Substitutions in a minibinder against Csm2

The target was the CRISPR system Cms protein Csm2 from Lachnospiraceae.

Target sequence: MGGNNNNFTNNRGKSNTEKKRTPIDLNKENYVEQAEKVIQSLIDENGRNKILTTSKIRKLLSMVSDMYTKAKRLKTNTLDSEWLTKIQYFKMHTIYEAGRESTVKKFVEEAQIIEQIDSIKADKDRLILFCHYMEALVAYRKFLGGRDE

Starting binder sequence: DDDEDLDDDETLLNTLNYMLGMAGVITDDEAEDLNLDQAKAIYRRVMANKGSFAYKIVAMLRKYMKSPENAKQLKAQARDARRERRAKRAAAQ

The predicted pose of the binder on its target:
């Protein structure tokens, strides 16, 4: 009866940071709706005034804007090695910011940002879609969220 | 090696701390406490261990920085990261 330590021991084999989510499969039709769902989920879990502020990811947003502007000028859909290096840098910067601020970490995990970055591979259209998703996330954070300071 | 000290000691320290932080070698608190000589020593140890994950990350960041535009961007981000770390530590007082 004494509720052996199996429940506690079983939890020891599982990280508290591991959360199973349905993979987000972005496309041109759904990325706005997916962004809304992500922000609403963050609000539902944490409260409107306890989610990331956009200032916490200002540099990420600046990098997104820069990548978008430059990617639109490309004549081909295949990203070269210089682009892949740029995307890898953006990925590492995202991980770095998430490690430094818990509200950013929750955002990155809920939006599956790392998975979406990985899904770009060398595809310009996927990179552009990712940039649009990031902008939609910011728009919904501002629209649905609380104080954004 | 063409990884020059690009402006002054503060910029170099910011850049080293940023790279080492991204590689998971130092924490934000450690970055605020390191001086340039200490950061250089850690950097050299990482670069000497070519099989490590940390080496792989720093090598990728050095490759990124070979472009002057990319280097400027990374240095600006390193400066902002330091500013953010300092503000966070001050708020925790």
């Amino acid at each position: 009866m004494g509720g052996n330590n199996n429940n506690f021991t079983n939890n020891r084999g599982k990280s508290n940071t591991e959360k199973k989510r349905t993979p987000i499969d972005l496309n041109k039709e759904n990325y706005v709706e997916q962004a809304e769902k992500v922000i609403q989920s963050l609000i539902d879990e944490n409260g409107r005034n306890k989610i990331l502020t956009t200032s916490k990811i200002r540099k990420l947003l600046s990098m997104v804007s820069d990548m978008y502007t430059k990617a639109k000028r490309l004549k081909t859909n295949t990203l070269d090695s210089e682009w892949l290096t740029k995307i890898q840098y953006f990925k590492m910067h995202t991980i770095y910011e998430a490690g430094r601020e818990s509200t950013v970490k929750k955002f990155v995990e809920e939006a599956q940002i790392i998975e979406q970055i990985d899904s770009i591979k060398a595809d310009k259209d996927r990179l552009i879609l990712f940039c649009h998703y990031m902008e939609a996330l910011v728009a919904y954070r501002k629209f649905l969220g609380g104080r954004d300071e | 090696d063409d990884d020059e000290d690009l402006d002054d000691d503060e910029t170099l320290l910011n850049t080293l701390n940023y790279m080492l932080g991204m590689a998971g070698v130092i924490t934000d608190d450690e970055a605020e406490d390191l001086n340039l000589d200490q950061a250089k020593a850690i950097y050299r140890r990482v670069m000497a261990n070519k099989g490590s994950f940390a080496y792989k990350i720093v090598a990728m960041l050095r490759k990124y920085m070979k472009s002057p535009e990319n280097a400027k961007q990374l240095k600006a981000q390193a400066r902002d990261a330091r500013r953010e770390r300092r503000a966070k530590r001050a708020a925790a007082q």

All structures and effects on binding described here were estimates from a prediction model, and none was measured.

The first design carried Gln77Lys, in helix 5 of the binder. Gln77 lay against the target's Lys59, Tyr89 and His93 and made a hydrogen bond to Tyr89. The substitution was computed to be strongly unfavorable, and the starting binder remained the parent sequence. The model could not place the variant on the target with confidence, so there were no new contacts to read. Lysine probably brought a positive charge too close to the target's Lys59, while giving up an amide well suited to hydrogen bonding with the tyrosine.

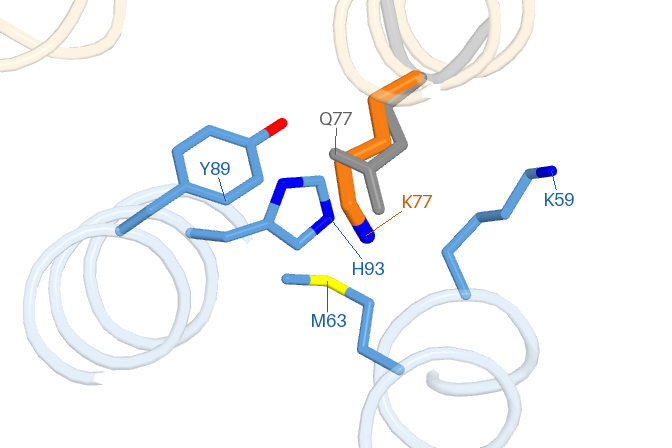
Gln77Lys, laid onto the parent's pose beside target Lys59, Met63, Tyr89 and His93, with the old side chain in gray, the new one in orange and the target's residues in blue. The close-ups each come from a single predicted structure, whose polar contacts are dashed; a bond that most other predictions lack is treated as absent in the text.

Lys63Arg changed a residue in binder helix 4 that only grazed the target's Thr85. No real change in affinity was expected, and the parent sequence was kept. Arginine made the same marginal contact. Both side chains are long and positively charged, and at the rim of the interface the difference between them apparently mattered little.

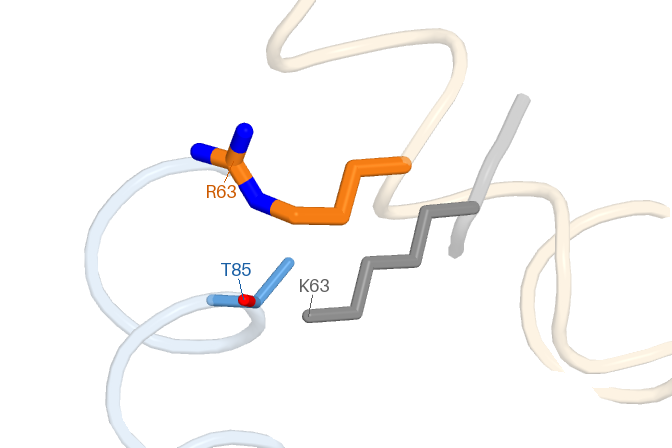
Lys63Arg, shown with target Thr85.

Gln73Met, in binder helix 5, replaced a glutamine in faint contact with the target's Met63, Asp66 and Tyr89. It was expected to hurt binding badly and was dropped. No reliable complex emerged, a result that such light contacts did not explain. A polar amide may have suited the neighborhood of Asp66 better than a hydrophobic side chain.

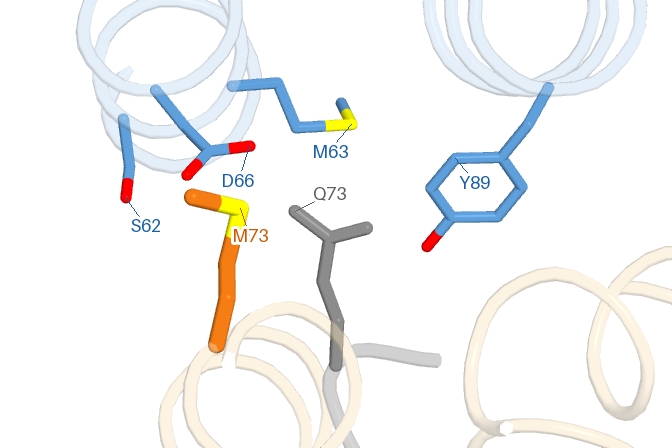
Gln73Met, shown with target Ser62, Met63, Asp66 and Tyr89.

The next design made the substitution Met60Ile in binder helix 4, where the methionine rested on the target's Gln88, Tyr89 and Met92. A large reduction in affinity was expected, so Met60 stayed. The variant had no dependable binding pose. Isoleucine is also hydrophobic, but it is shorter and branches next to the backbone, and it probably could not follow a surface that the flexible, unbranched methionine fitted.

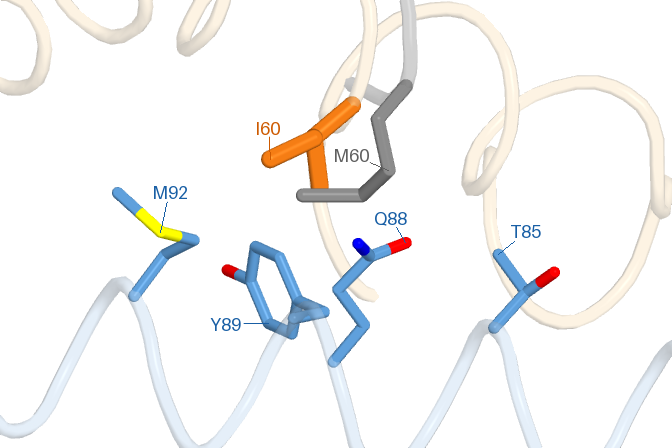
Met60Ile, shown with target Thr85, Gln88, Tyr89 and Met92.

Glu84Asp shortened an acidic side chain in binder helix 5. Glu84 formed a salt bridge with the target's Arg100 but also sat near the like charge of its Glu97. This substitution was computed to be favorable, and the design became the parent sequence. Asp84 formed a salt bridge with the target's Lys59 instead, and the close approach to Glu97 was gone. The shorter side chain likely helped by keeping a positive partner within reach while easing the repulsion.

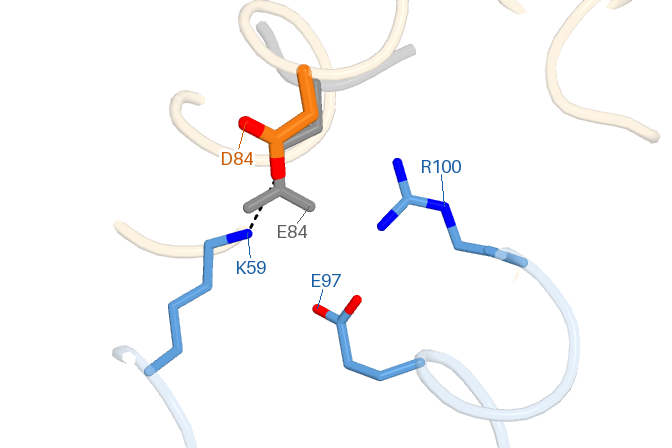
Glu84Asp, shown with target Lys59, Glu97 and Arg100.

One helical turn away, Asp80Trp put a large aromatic ring in place of a binder aspartate that lay against the target's Lys59. The design was expected to reduce affinity sharply and was not carried forward. Trp80 still contacted Lys59, and the binder's Asp84 gained a salt bridge with target Arg100, but the binder's Gln77 lost both its hydrogen bond and its packing with target Tyr89. The bulky ring may have disturbed the seating of helix 5, and it also removed a negative charge from beside a lysine.

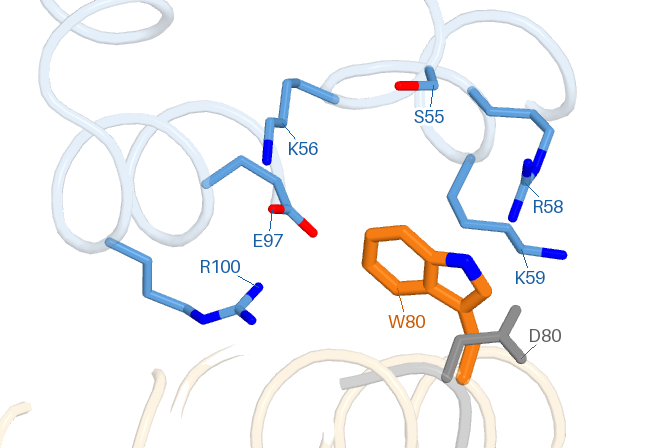
Asp80Trp, shown with target Ser55, Lys56, Arg58, Lys59, Glu97 and Arg100.

In binder helix 1, Met22Leu altered a residue that nestled against the target's Tyr89, Met92, His93 and Tyr96. The exchange was computed to be highly unfavorable, and the parent sequence stood. The model found no convincing arrangement of the two proteins. As at binder position 60, hydrophobicity alone seemed insufficient. Methionine can bend among aromatic rings and lay its polarizable sulfur against them, which the shorter, branched leucine cannot do.

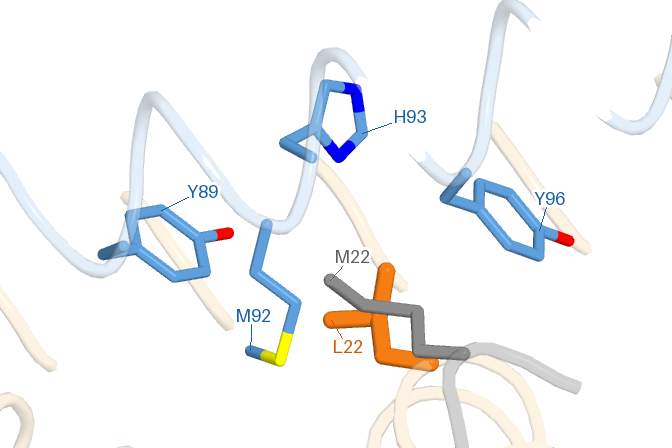
Met22Leu, shown with target Tyr89, Met92, His93 and Tyr96.

Gln77Asn returned to binder position 77, where the glutamine in the current parent sequence touched the target's Tyr89 and made a hydrogen bond to it. This design was expected to enhance affinity greatly and became the new parent sequence, with Asp84 retained. Asn77 kept the hydrogen bond to Tyr89 and settled against the target's Lys59 and His93. Further along the helix, the binder's Arg85 gained a hydrogen bond to target Tyr96. An amide with one fewer methylene may have let helix 5 sit more snugly. Together with the lysine result, this suggested that the site preferred a short, neutral, polar side chain.

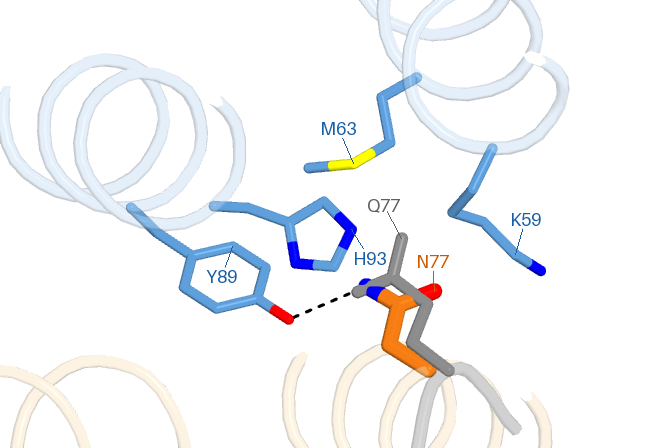
Gln77Asn, shown with target Lys59, Met63, Tyr89 and His93.

Asn49Asp added a negative charge in a binder loop, at a residue with no lasting contact with the target. It was computed to be essentially neutral and was not adopted. The aspartate also stayed clear of the target, so the added charge presumably had no partner there to attract or repel.

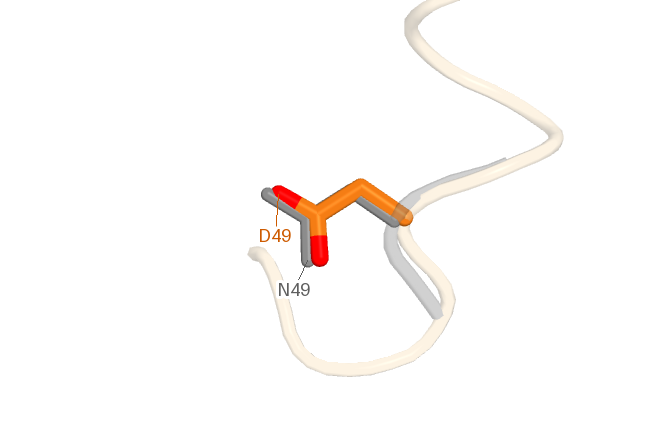
Asn49Asp, with no target residue near enough to be drawn.

Tyr64His, in binder helix 4, replaced a ring that lay across the target's Thr85, Lys86 and Tyr89. The substitution was expected to hurt considerably, and the tyrosine was retained. The variant could not be positioned on the target with any certainty. Histidine is aromatic but smaller and more polar, and it probably covered the target's tyrosine and the nonpolar parts of the threonine and lysine poorly.

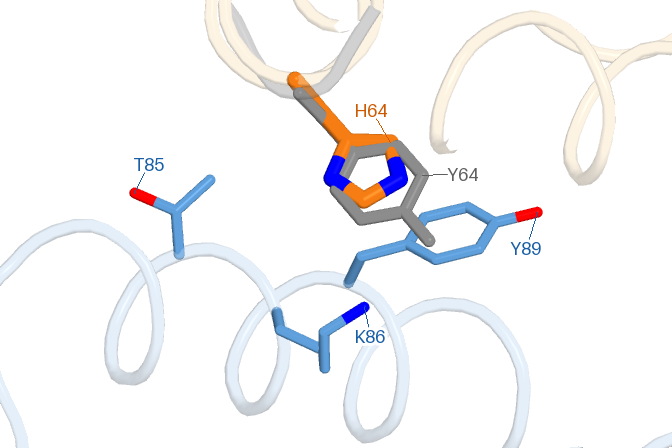
Tyr64His, laid onto the parent's pose beside target Thr85, Lys86 and Tyr89.

Asp8Glu lengthened an acidic residue in a loop near the binder's amino terminus, where it made no consistent contact with the target. Affinity was expected to stay about the same, and the parent sequence did not change. Glu8 likewise remained away from the interface. The binder's Met22 gained packing with target Tyr89, while its Asn77 lost packing with target Lys59. These distant shifts more likely reflected small variations in the modeled pose than a direct effect of the glutamate.

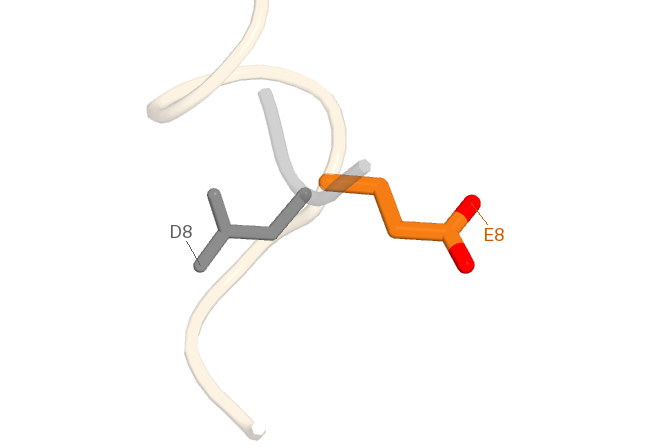
Asp8Glu, with no target residue within drawing range.

Ala81Met enlarged a residue in binder helix 5. The alanine touched the target's Tyr96, and its backbone made a hydrogen bond to target Arg100. The design was expected to help binding, so it became the parent sequence, with Asn77 and Asp84 carried along. Met81 packed against both Tyr96 and Arg100, although the backbone hydrogen bond was no longer seen and the binder's Asn77 lost its contact with target His93. Methionine likely filled space that alanine had left open, covering the tyrosine ring and the aliphatic stem of the arginine well enough to outweigh those losses.

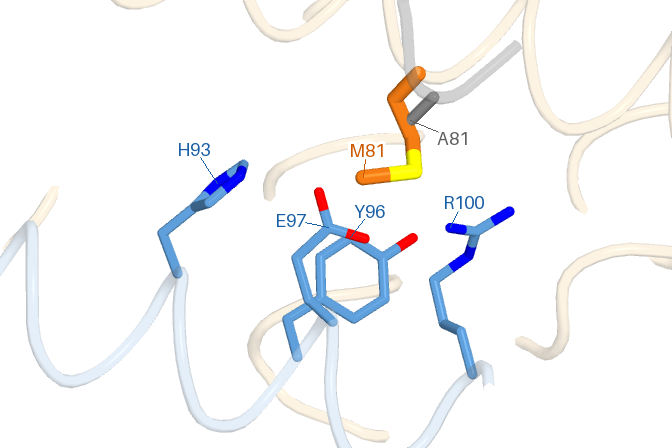
Ala81Met, shown with target His93, Tyr96, Glu97 and Arg100.

Arg85Ile changed the residue one turn further along binder helix 5. Arg85 made a hydrogen bond to the target's Tyr96 but lay near the like charge of its Arg100. The substitution was computed to be neither favorable nor unfavorable, and Arg85 was kept. Ile85 only brushed Tyr96 and Arg100, and the binder's Asp84 came close to the negative charge of target Glu97. Relief of the repulsion between the arginines may have been offset by the lost hydrogen bond and the new approach of two acids.

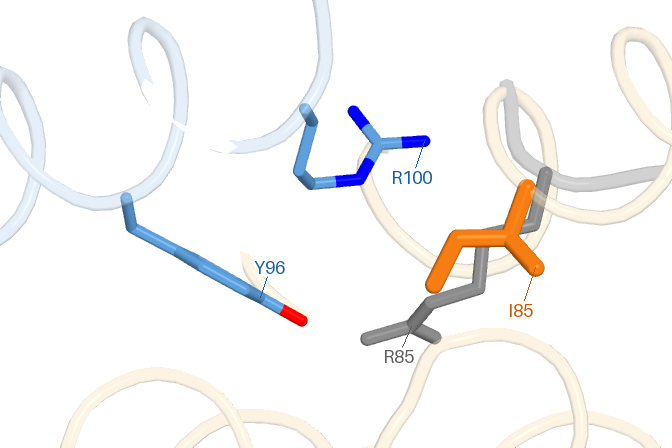
Arg85Ile, shown with target Tyr96 and Arg100.

Tyr18Trp was made in binder helix 1. Tyr18 formed hydrogen bonds with the target's Tyr89 and His93 and packed against both of them and Tyr96. The model rated this design as very unfavorable, and it was set aside. No trustworthy pose was obtained. Tryptophan lacks the hydroxyl that can both donate and accept hydrogen bonds, and its wider ring may not have fitted among the target's aromatic side chains. This design could not separate the two explanations.

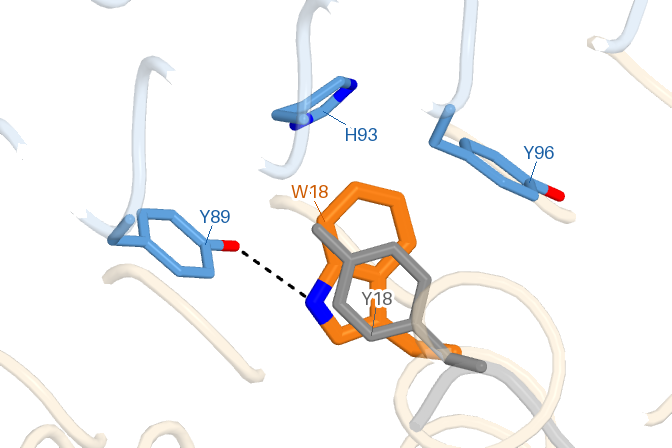
Tyr18Trp, shown with target Tyr89, His93 and Tyr96.

Tyr64Phe removed the hydroxyl from the binder tyrosine that covered the target's Thr85, Lys86 and Tyr89. It was expected to make little difference to affinity, and the parent sequence was retained. Phe64 lay against the same target residues. This implied that the ring supplied the useful contact and that the hydroxyl was dispensable.

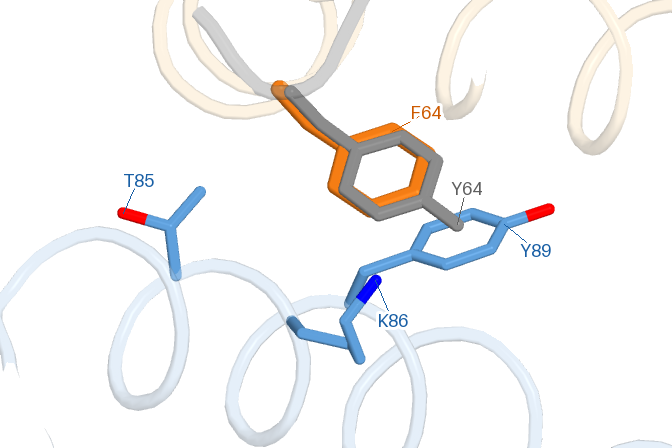
Tyr64Phe, shown with target Thr85, Lys86 and Tyr89.

Tyr64Gln put a flexible amide at the same binder position, in place of the ring resting on target Thr85, Lys86 and Tyr89. It was expected to reduce affinity severely, so Tyr64 stayed. The model gave no credible complex. With phenylalanine tolerated and both histidine and glutamine disfavored, the position appeared to need a broad, largely nonpolar ring.

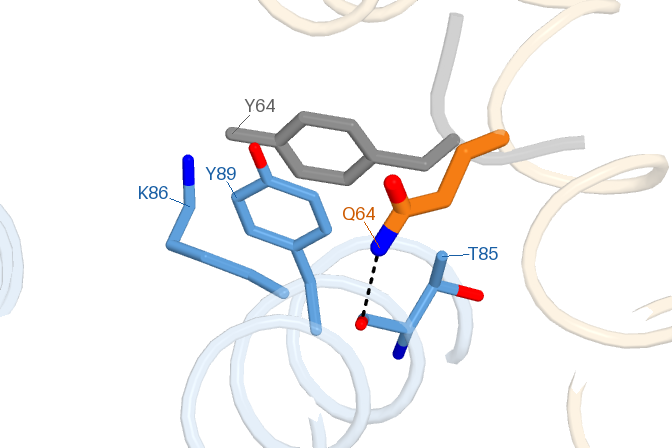
Tyr64Gln, shown with target Thr85, Lys86 and Tyr89.

The best design overall combined Gln77Asn, Ala81Met and Glu84Asp, all in binder helix 5. It was computed to be far more favorable than the starting binder, and its interface was predicted with confidence. In this complex the binder's Asp84 paired with target Arg100, while its Asp80 formed the salt bridge with target Lys59, so the partner of Asp84 was not fixed across the models.

Final binder sequence: DDDEDLDDDETLLNTLNYMLGMAGVITDDEAEDLNLDQAKAIYRRVMANKGSFAYKIVAMLRKYMKSPENAKQLKANARDMRRDRRAKRAAAQ

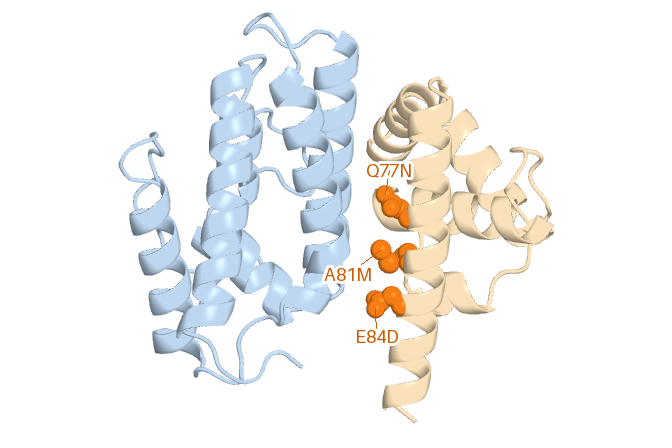
The whole final complex, with the target in pale blue, the binder in pale orange and the side chains that differ from the start as orange spheres.

The predictions favored a binder that closely covered the helical face formed by the target's Tyr89, Met92, His93 and Tyr96. On the binder, that meant a hydrogen-bonding tyrosine at position 18, flexible methionines at 22 and 60, and tyrosine or phenylalanine at 64. The binder's Ile57, Leu61 and Leu74 added hydrophobic contacts there but were not varied. Along binder helix 5, the predictions preferred glutamine over methionine at 73, a short amide at 77 bonded to target Tyr89, and methionine at 81 against target Tyr96 and Arg100. They also favored aspartates at binder positions 80 and 84, facing the target's Lys59 and Arg100. Binder positions 8, 49, 63 and 85 tolerated the substitutions tried without a computed gain. The changes to avoid, on these predictions, were branched replacements for the methionines at binder positions 22 and 60, tryptophan at 18 or 80, a smaller polar residue at 64, and a positive charge at 77 beside the target's Lys59.